# Side-chain requirements of a minibinder against Atu0095

The target is the nucleoid-associated protein Atu0095.

Target sequence: MRDIMGMMGKVKEMQSKMEKVQQEIAALEIEGRAGGGLVTVILNGKGEMRGLKIDPSLFKEDEVEILEDLIVAAHKDAKEKGEAQAQEKMADLTAGLPLPPGMKLPF

Starting binder sequence: SVAERIERAERLIERLVEVIPVDPPDKRLLRELVEELRDPGATYREKAELLQRLIAALEEVAAQLPEARGDAEVLIERAARLLDIVERLAA

The predicted pose of the binder on its target:
Amino acid sequence: MRDIMGMMGKVKEMQSKMEKVQQEIAALEIEGRAGGGLVTVILNGKGEMRGLKIDPSLFKEDEVEILEDLIVAAHKDAKEKGEAQAQEKMADLTAGLPLPPGMKLPF
Amino acid sequence: SVAERIERAERLIERLVEVIPVDPPDKRLLRELVEELRDPGATYREKAELLQRLIAALEEVAAQLPEARGDAEVLIERAARLLDIVERLAA
């Protein structure tokens, strides 16, 4: 009886820590760059685009496709950085989680 | 026309090579490949070989240089699409 109650308490503590980690990940701000900085994309840790900065030198009528390509490249850069930062935060925090024997994290 | 589509694709590749953030030796290599690609005397078979070399060089950039990986991947995608067109014409 007491072992079951203790395990339920540890599961709740783990759920609370997981919720906190997910909130911290969602609060990340990630900058992705392309063209040596001519385009910058800003994502949050959930992958939502929060901003886009474009160097005015790219505003040329016959170069719209270049701008489009650099936006895609900057977004890829931001996605990679965001995934790396989220993984780092998860690893840092899950090392301290009170995980019951036989229980695995859902990630 | 097909020739106009090829020329446009080559110009886009050339422009992206100019902005990719790589060191001068890698930039020079990429520029030289594009110059040969755009040579009016290049056959479709020659263009296919140059595009394969360009893709291989860009794959090395993507593997070794995180700050240029996104630029390199977009360039690879454009080069691969042009390669498909050119290989069909060379056959």
């Amino acid at each position: 009886m007491r072992d079951i109650m203790g395990m339920m308490g540890k599961v709740k503590e783990m759920q609370s820590k997981m919720e906190k980690v997910q909130q911290e990940i969602a609060a990340l701000e990630i900058e992705g760059r392309a063209g040596g900085g001519l385009v910058t994309v800003i994502l949050n840790g959930k992958g939502e685009m929060r901003g886009l900065k474009i160097d005015p030198s790219l505003f040329k009528e016959d170069e719209v496709e270049i701008l489009e390509d650099l936006i895609v490249a900057a977004h890829k850069d931001a996605k990679e950085k965001g995934e790396a930062q989220a993984q780092e935060k998860m690893a840092d925090l899950t090392a301290g989680l009170p995980l019951p024997p036989g229980m695995k994290l859902p990630f | 026309s097909v020739a106009e589509r090829i020329e446009r694709a080559e110009r886009l590749i050339e422009r992206l090579v100019e902005v990719i953030p790589v060191d001068p030796p890698d930039k020079r290599l990429l520029r030289e490949l594009v110059e040969e690609l755009r040579d009016p005397g290049a056959t479709y078979r020659e263009k296919a070989e140059l595009l394969q070399r360009l893709i291989a060089a860009l794959e090395e950039v993507a593997a070794q240089l995180p700050e240029a990986r996104g630029d390199a991947e977009v360039l690879i995608e454009r080069a691969a699409r042009l390669l498909d067109i050119v290989e069909r014409l060379a056959a």

All structures and binding effects described here are predicted by computation, not measured in the laboratory.

## Charged residues of helix 4

The first step combines E73R and R78F in helix 4 of the binder. E73 lies near the like-charged target residue E80, while R78 forms a salt bridge with target D69. The variant ranks lower than the starting design, which remains the reference, meaning the best design so far. Its placement on the target is uncertain. Losing the salt bridge is a plausible cause, but the two edits cannot be separated.

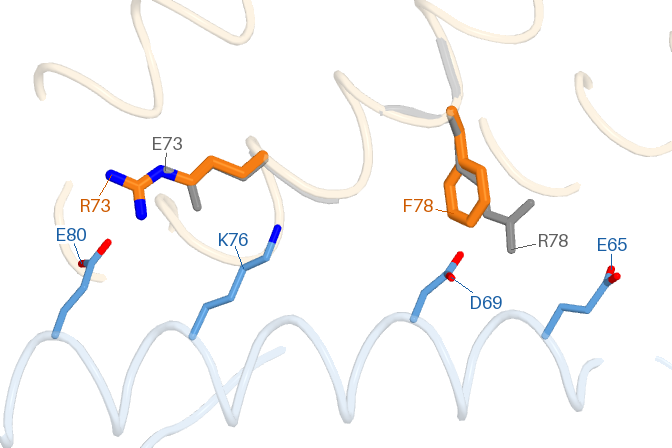
E73R and R78F overlaid on the reference pose near target E65, D69, K76 and E80, with old side chains gray, new ones orange and target residues blue. Here and below, any dashes link polar atoms that lie close in one sampled model; only those that persist from model to model count as bonds in the text.

Next, D71K replaces a binder aspartate that rests against target A34 and hydrogen bonds to the backbone of target G35. Predicted affinity decreases sharply, and no reliable binding mode emerges. Lysine is longer and its side chain cannot accept a hydrogen bond, so it probably breaks the link to this target loop.

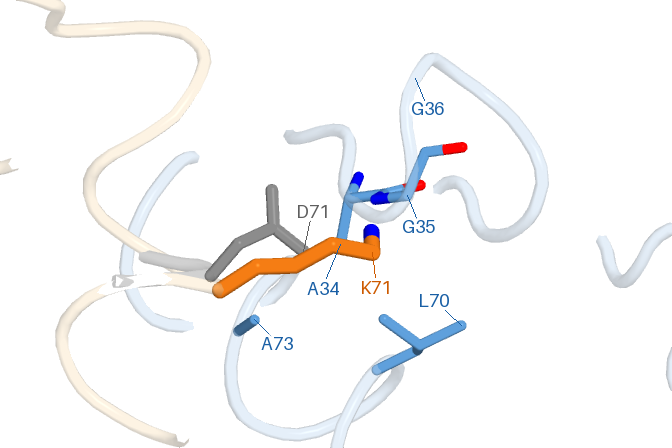
D71K overlaid on the reference pose, with target A34, G35, G36, L70 and A73.

## Contacts around target L70 and the G35 loop

L16M and P21S are made together. In binder helix 1, L16 packs against target I66, D69 and L70, and in the following loop P21 touches target G36. Computed binding goes down, and the complex is no longer modelled with confidence. Both edits add flexibility, which may loosen the fit, though either could be responsible.

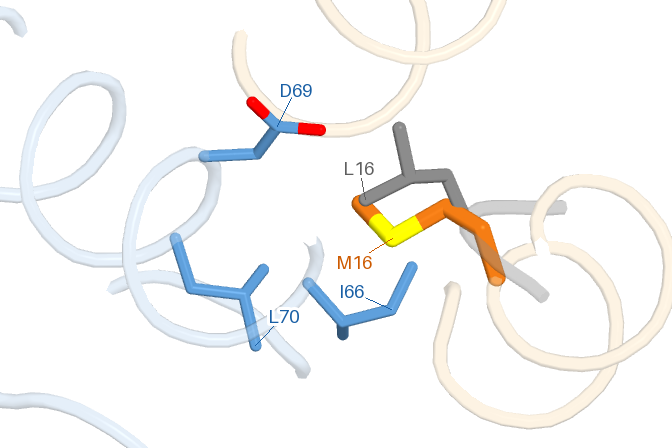
L16M beside target I66, D69 and L70.

D71A shortens the binder side chain that meets target A34 and G35 to a methyl group. Predicted binding is greatly reduced, with no dependable placement of the binder. Because alanine adds neither bulk nor positive charge, the result suggests that the carboxylate itself matters.

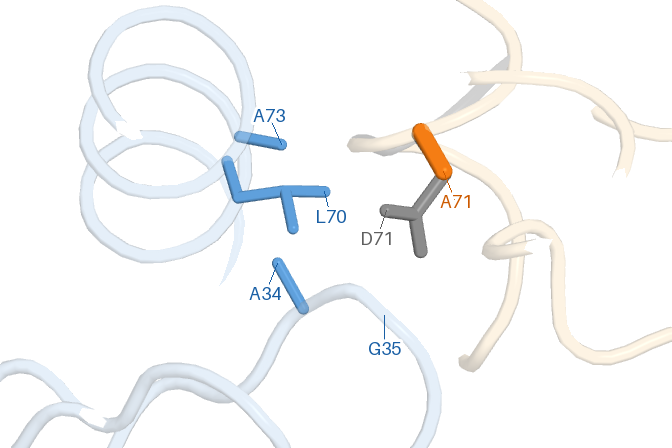
D71A overlaid on the reference pose, with target A34, G35, L70 and A73.

L16Y puts an aromatic ring where the binder's leucine contacts target I66, D69 and L70. This variant ranks higher and becomes the reference. Y16 keeps the same three partners, while binder V74 gains contact with target K76 and binder V19 loses contact with target L70. The broader side chain may cover this largely hydrophobic patch more fully.

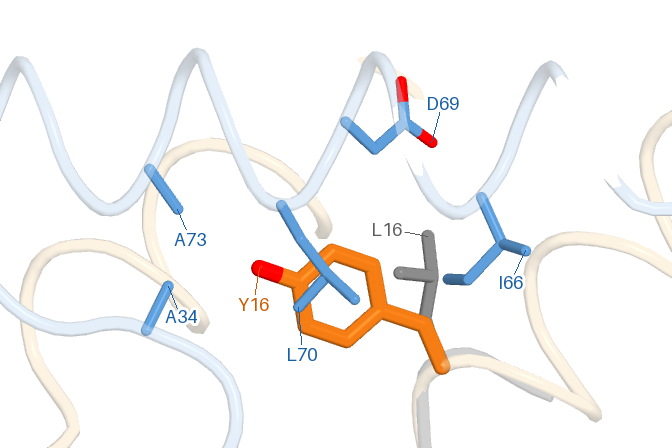
L16Y among target A34, I66, D69, L70 and A73.

The following step pairs R15I with Y16L. Binder R15 lies against target E63 and forms a salt bridge with it, close to the like-charged target K60, and Y16 covers target I66, D69 and L70. Computed binding goes down steeply, leaving the new contacts uncertain. Undoing the tyrosine edit probably explains part of the drop, and removing the salt bridge may add to it.

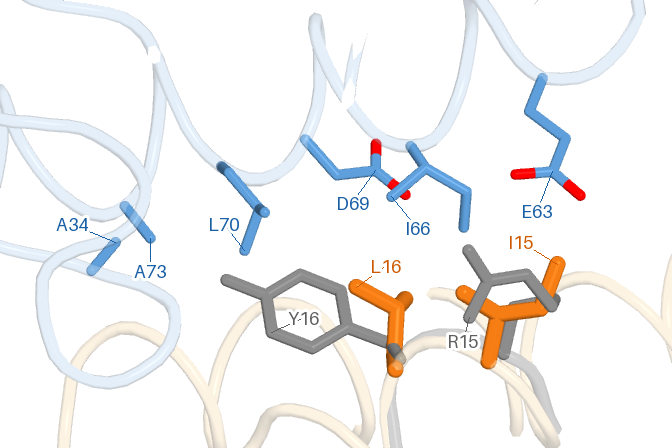
R15I and Y16L with target A34, E63, I66, D69, L70 and A73.

## The target-facing side of helix 4

E77W replaces a binder glutamate that forms a salt bridge with target K76. Predicted affinity increases, so the reference now carries both L16Y and E77W. The tryptophan makes no consistent contact with the target, and elsewhere binder R15 no longer sits near target K60. The contacts do not clearly explain the gain.

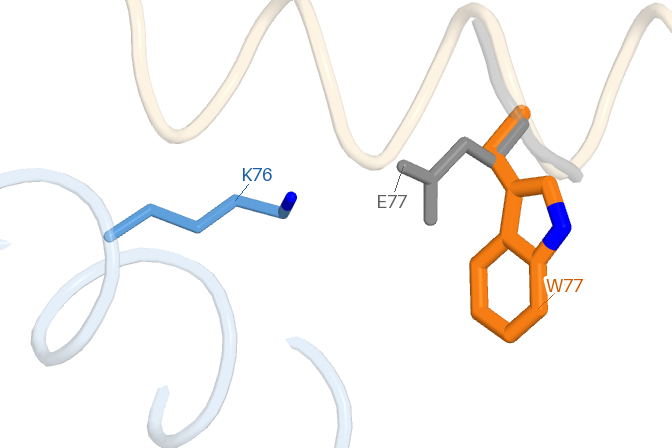
E77W beside target K76.

D71P and R78E together alter the binder's hydrogen bond partner for target G35 and its salt bridge partner for target D69. The variant ranks far lower and has no well-defined position on the target. Proline lacks a side-chain acceptor and glutamate would face a like charge, so both edits could contribute.

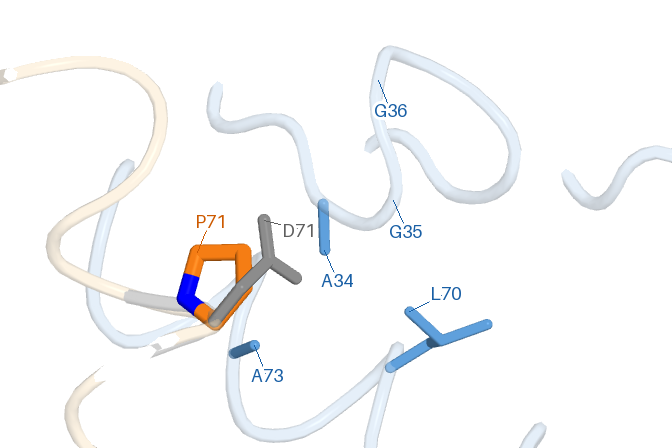
D71P overlaid on the reference pose, with target A34, G35, G36, L70 and A73.

With D71V, a branched hydrophobic residue takes the aspartate's place beside target A34 and G35. A large decrease in predicted affinity follows, and the binding mode is unresolved. Valine is roughly the size of aspartate, which suggests that filling the space cannot substitute for the polar interaction.

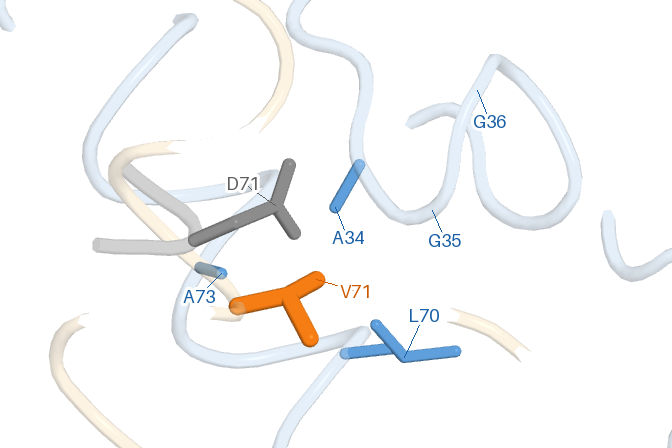
D71V near target A34, G35, G36, L70 and A73.

V74W enlarges a binder valine that sits against target D69, V72, A73 and K76. Predicted binding is strongly reduced. The tryptophan nevertheless keeps these partners and adds a hydrogen bond to D69, and binder R8 gains packing with target E65. Target E80, however, loses its packing with binder R69 and has the like-charged binder E73 nearby. The large ring may shift helix 4 at a cost that the added contacts cannot repay.

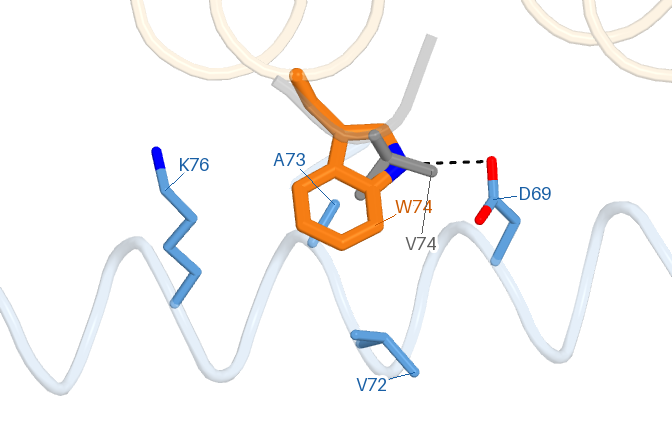
V74W against target D69, V72, A73 and K76.

V74L adds a single carbon to the same valine, facing target D69, V72, A73 and K76. This design ranks far below the reference. Leucine retains only the contact with D69, and binder R69 again loses its packing with target E80. Binder R15 gains packing with target E63 and binder E73 forms a salt bridge with target K76, without offsetting the loss. Both edits at position 74 point to a site with little room for anything larger than valine.

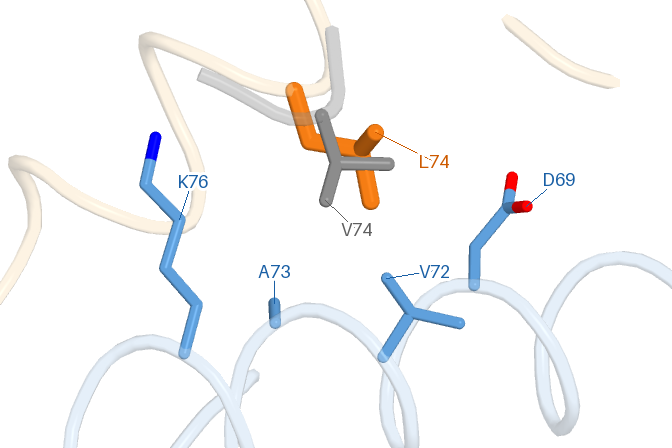
V74L against target D69, V72, A73 and K76.

R78L exchanges the binder arginine paired with target D69 for a hydrophobic residue. Computed binding falls a long way, and the model cannot place the binder reliably. This edit isolates position 78 and suggests that its salt bridge is a major support of the interface.

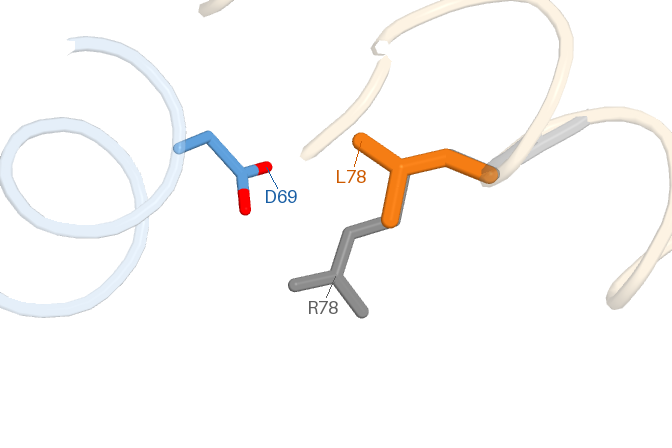
R78L overlaid on the reference pose, with target D69.

D71T offers a hydroxyl where the binder's aspartate touches target A34 and bonds to the G35 backbone. Predicted affinity decreases markedly, with no trustworthy arrangement of the complex. Threonine can form hydrogen bonds, so the site appears to need the reach, shape or charge of aspartate as well as polarity.

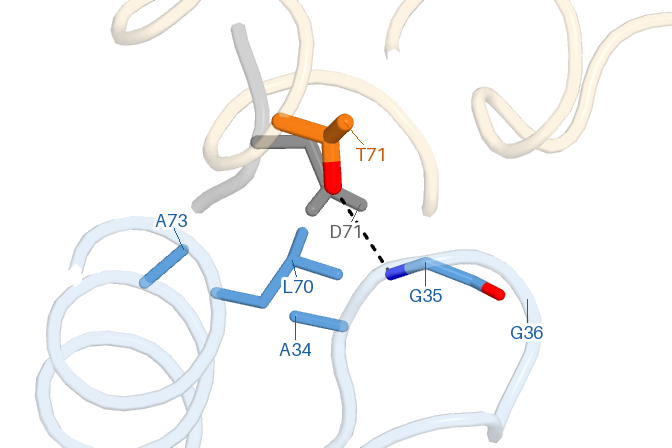
D71T near target A34, G35, G36, L70 and A73.

R78S places a small polar residue at the binder position that bridges to target D69. The variant ranks much lower, and its contacts cannot be assigned. Serine and leucine differ in polarity but both lack arginine's length and positive charge, which are probably what D69 requires.

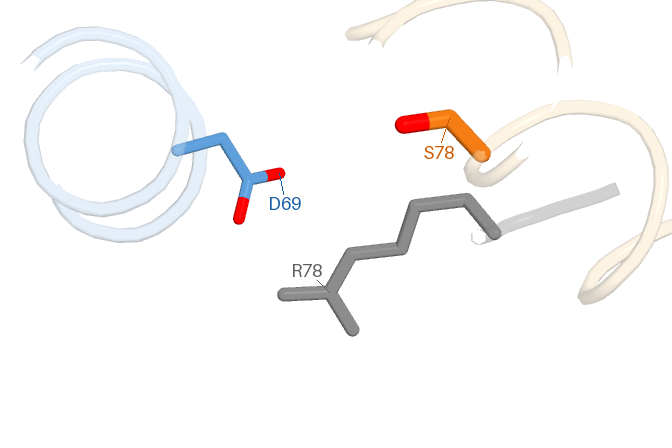
R78S beside target D69.

## Along the target helix from I66 to E80

Y16Q replaces the binder ring lying on target I66, D69 and L70 with a flexible amide side chain. Predicted binding is much reduced, and no convincing docked structure results. Glutamine presumably offers too little hydrophobic surface to I66 and L70.

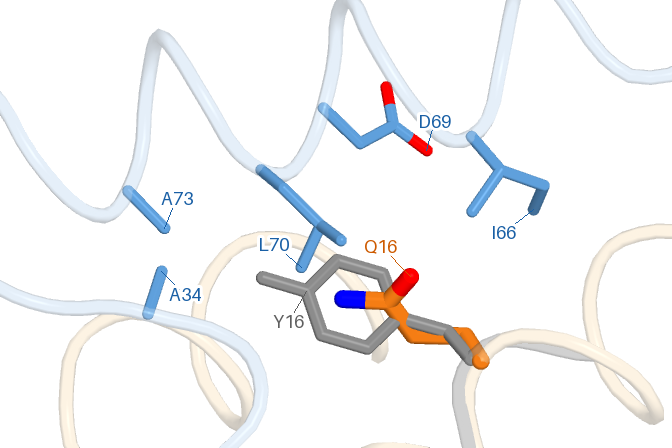
Y16Q among target A34, I66, D69, L70 and A73.

G70S and R81E are combined in binder helix 4. G70 only grazes target A73 and K76, and R81 has no persistent partner on the target. Computed binding goes up, and both edits enter the reference. S70 packs against target A73 and D77 and hydrogen bonds to the D77 backbone, whereas E81 also lacks a stable contact. Binder E73 gains packing and a salt bridge with target K76, while binder R69 loses its packing with target E80 but still pairs with it by charge. The serine's contacts offer a plausible explanation, although the charge reversal at position 81 could also contribute and neither edit is tested alone.

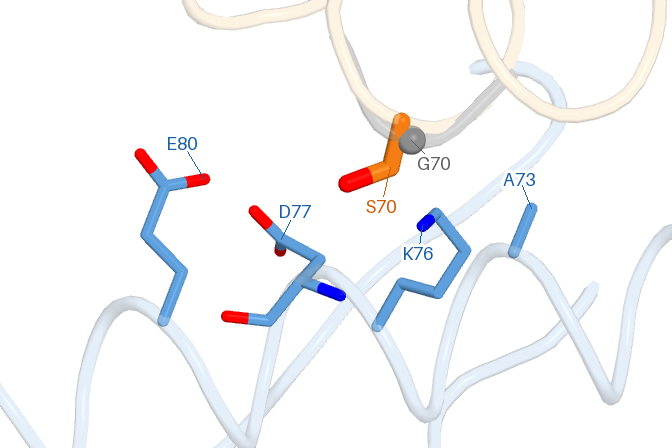
G70S with target A73, K76, D77 and E80.

## The interface as a whole

The best design carries L16Y, G70S, E77W and R81E. It ranks far higher than the starting design, and its interface is predicted with confidence.

Final binder sequence: SVAERIERAERLIERYVEVIPVDPPDKRLLRELVEELRDPGATYREKAELLQRLIAALEEVAAQLPEARSDAEVLIWRAAELLDIVERLAA

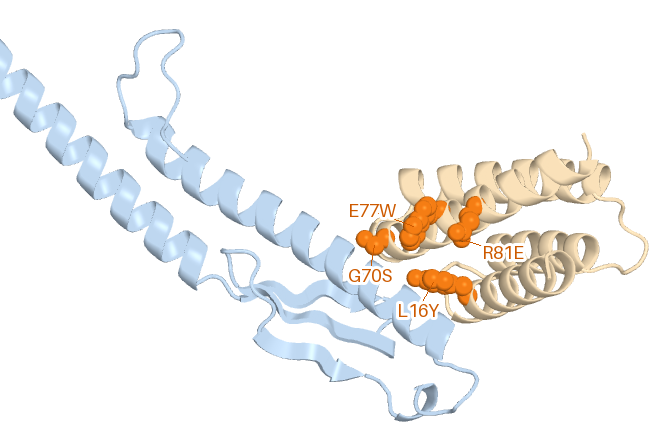
The whole final complex, with the target pale blue, the binder pale orange and the side chains that differ from the start shown as orange spheres.

The predictions favor a binder built around four positions. These are an aromatic Y16 over target I66 and L70, D71 bonded to the backbone of target G35, a compact V74 against target V72 and A73, and a long, positive R78 paired with target D69.

Around them, binder R8, L12 and R15 meet target E63, E65 and I66, while binder V19 and P21 cover target G35, G36 and L38. Binder R69 and E73 pair with target E80 and K76, respectively. None of these is edited alone, so their individual importance is unknown. The predictions also prefer tryptophan to glutamate at binder position 77, for unclear reasons, and favor S70 and E81 as a pair.

The edits to avoid in the binder, judging by computed binding, are replacing D71, enlarging V74, removing the positive charge at position 78, and exchanging Y16 for a smaller aliphatic or flexible polar side chain.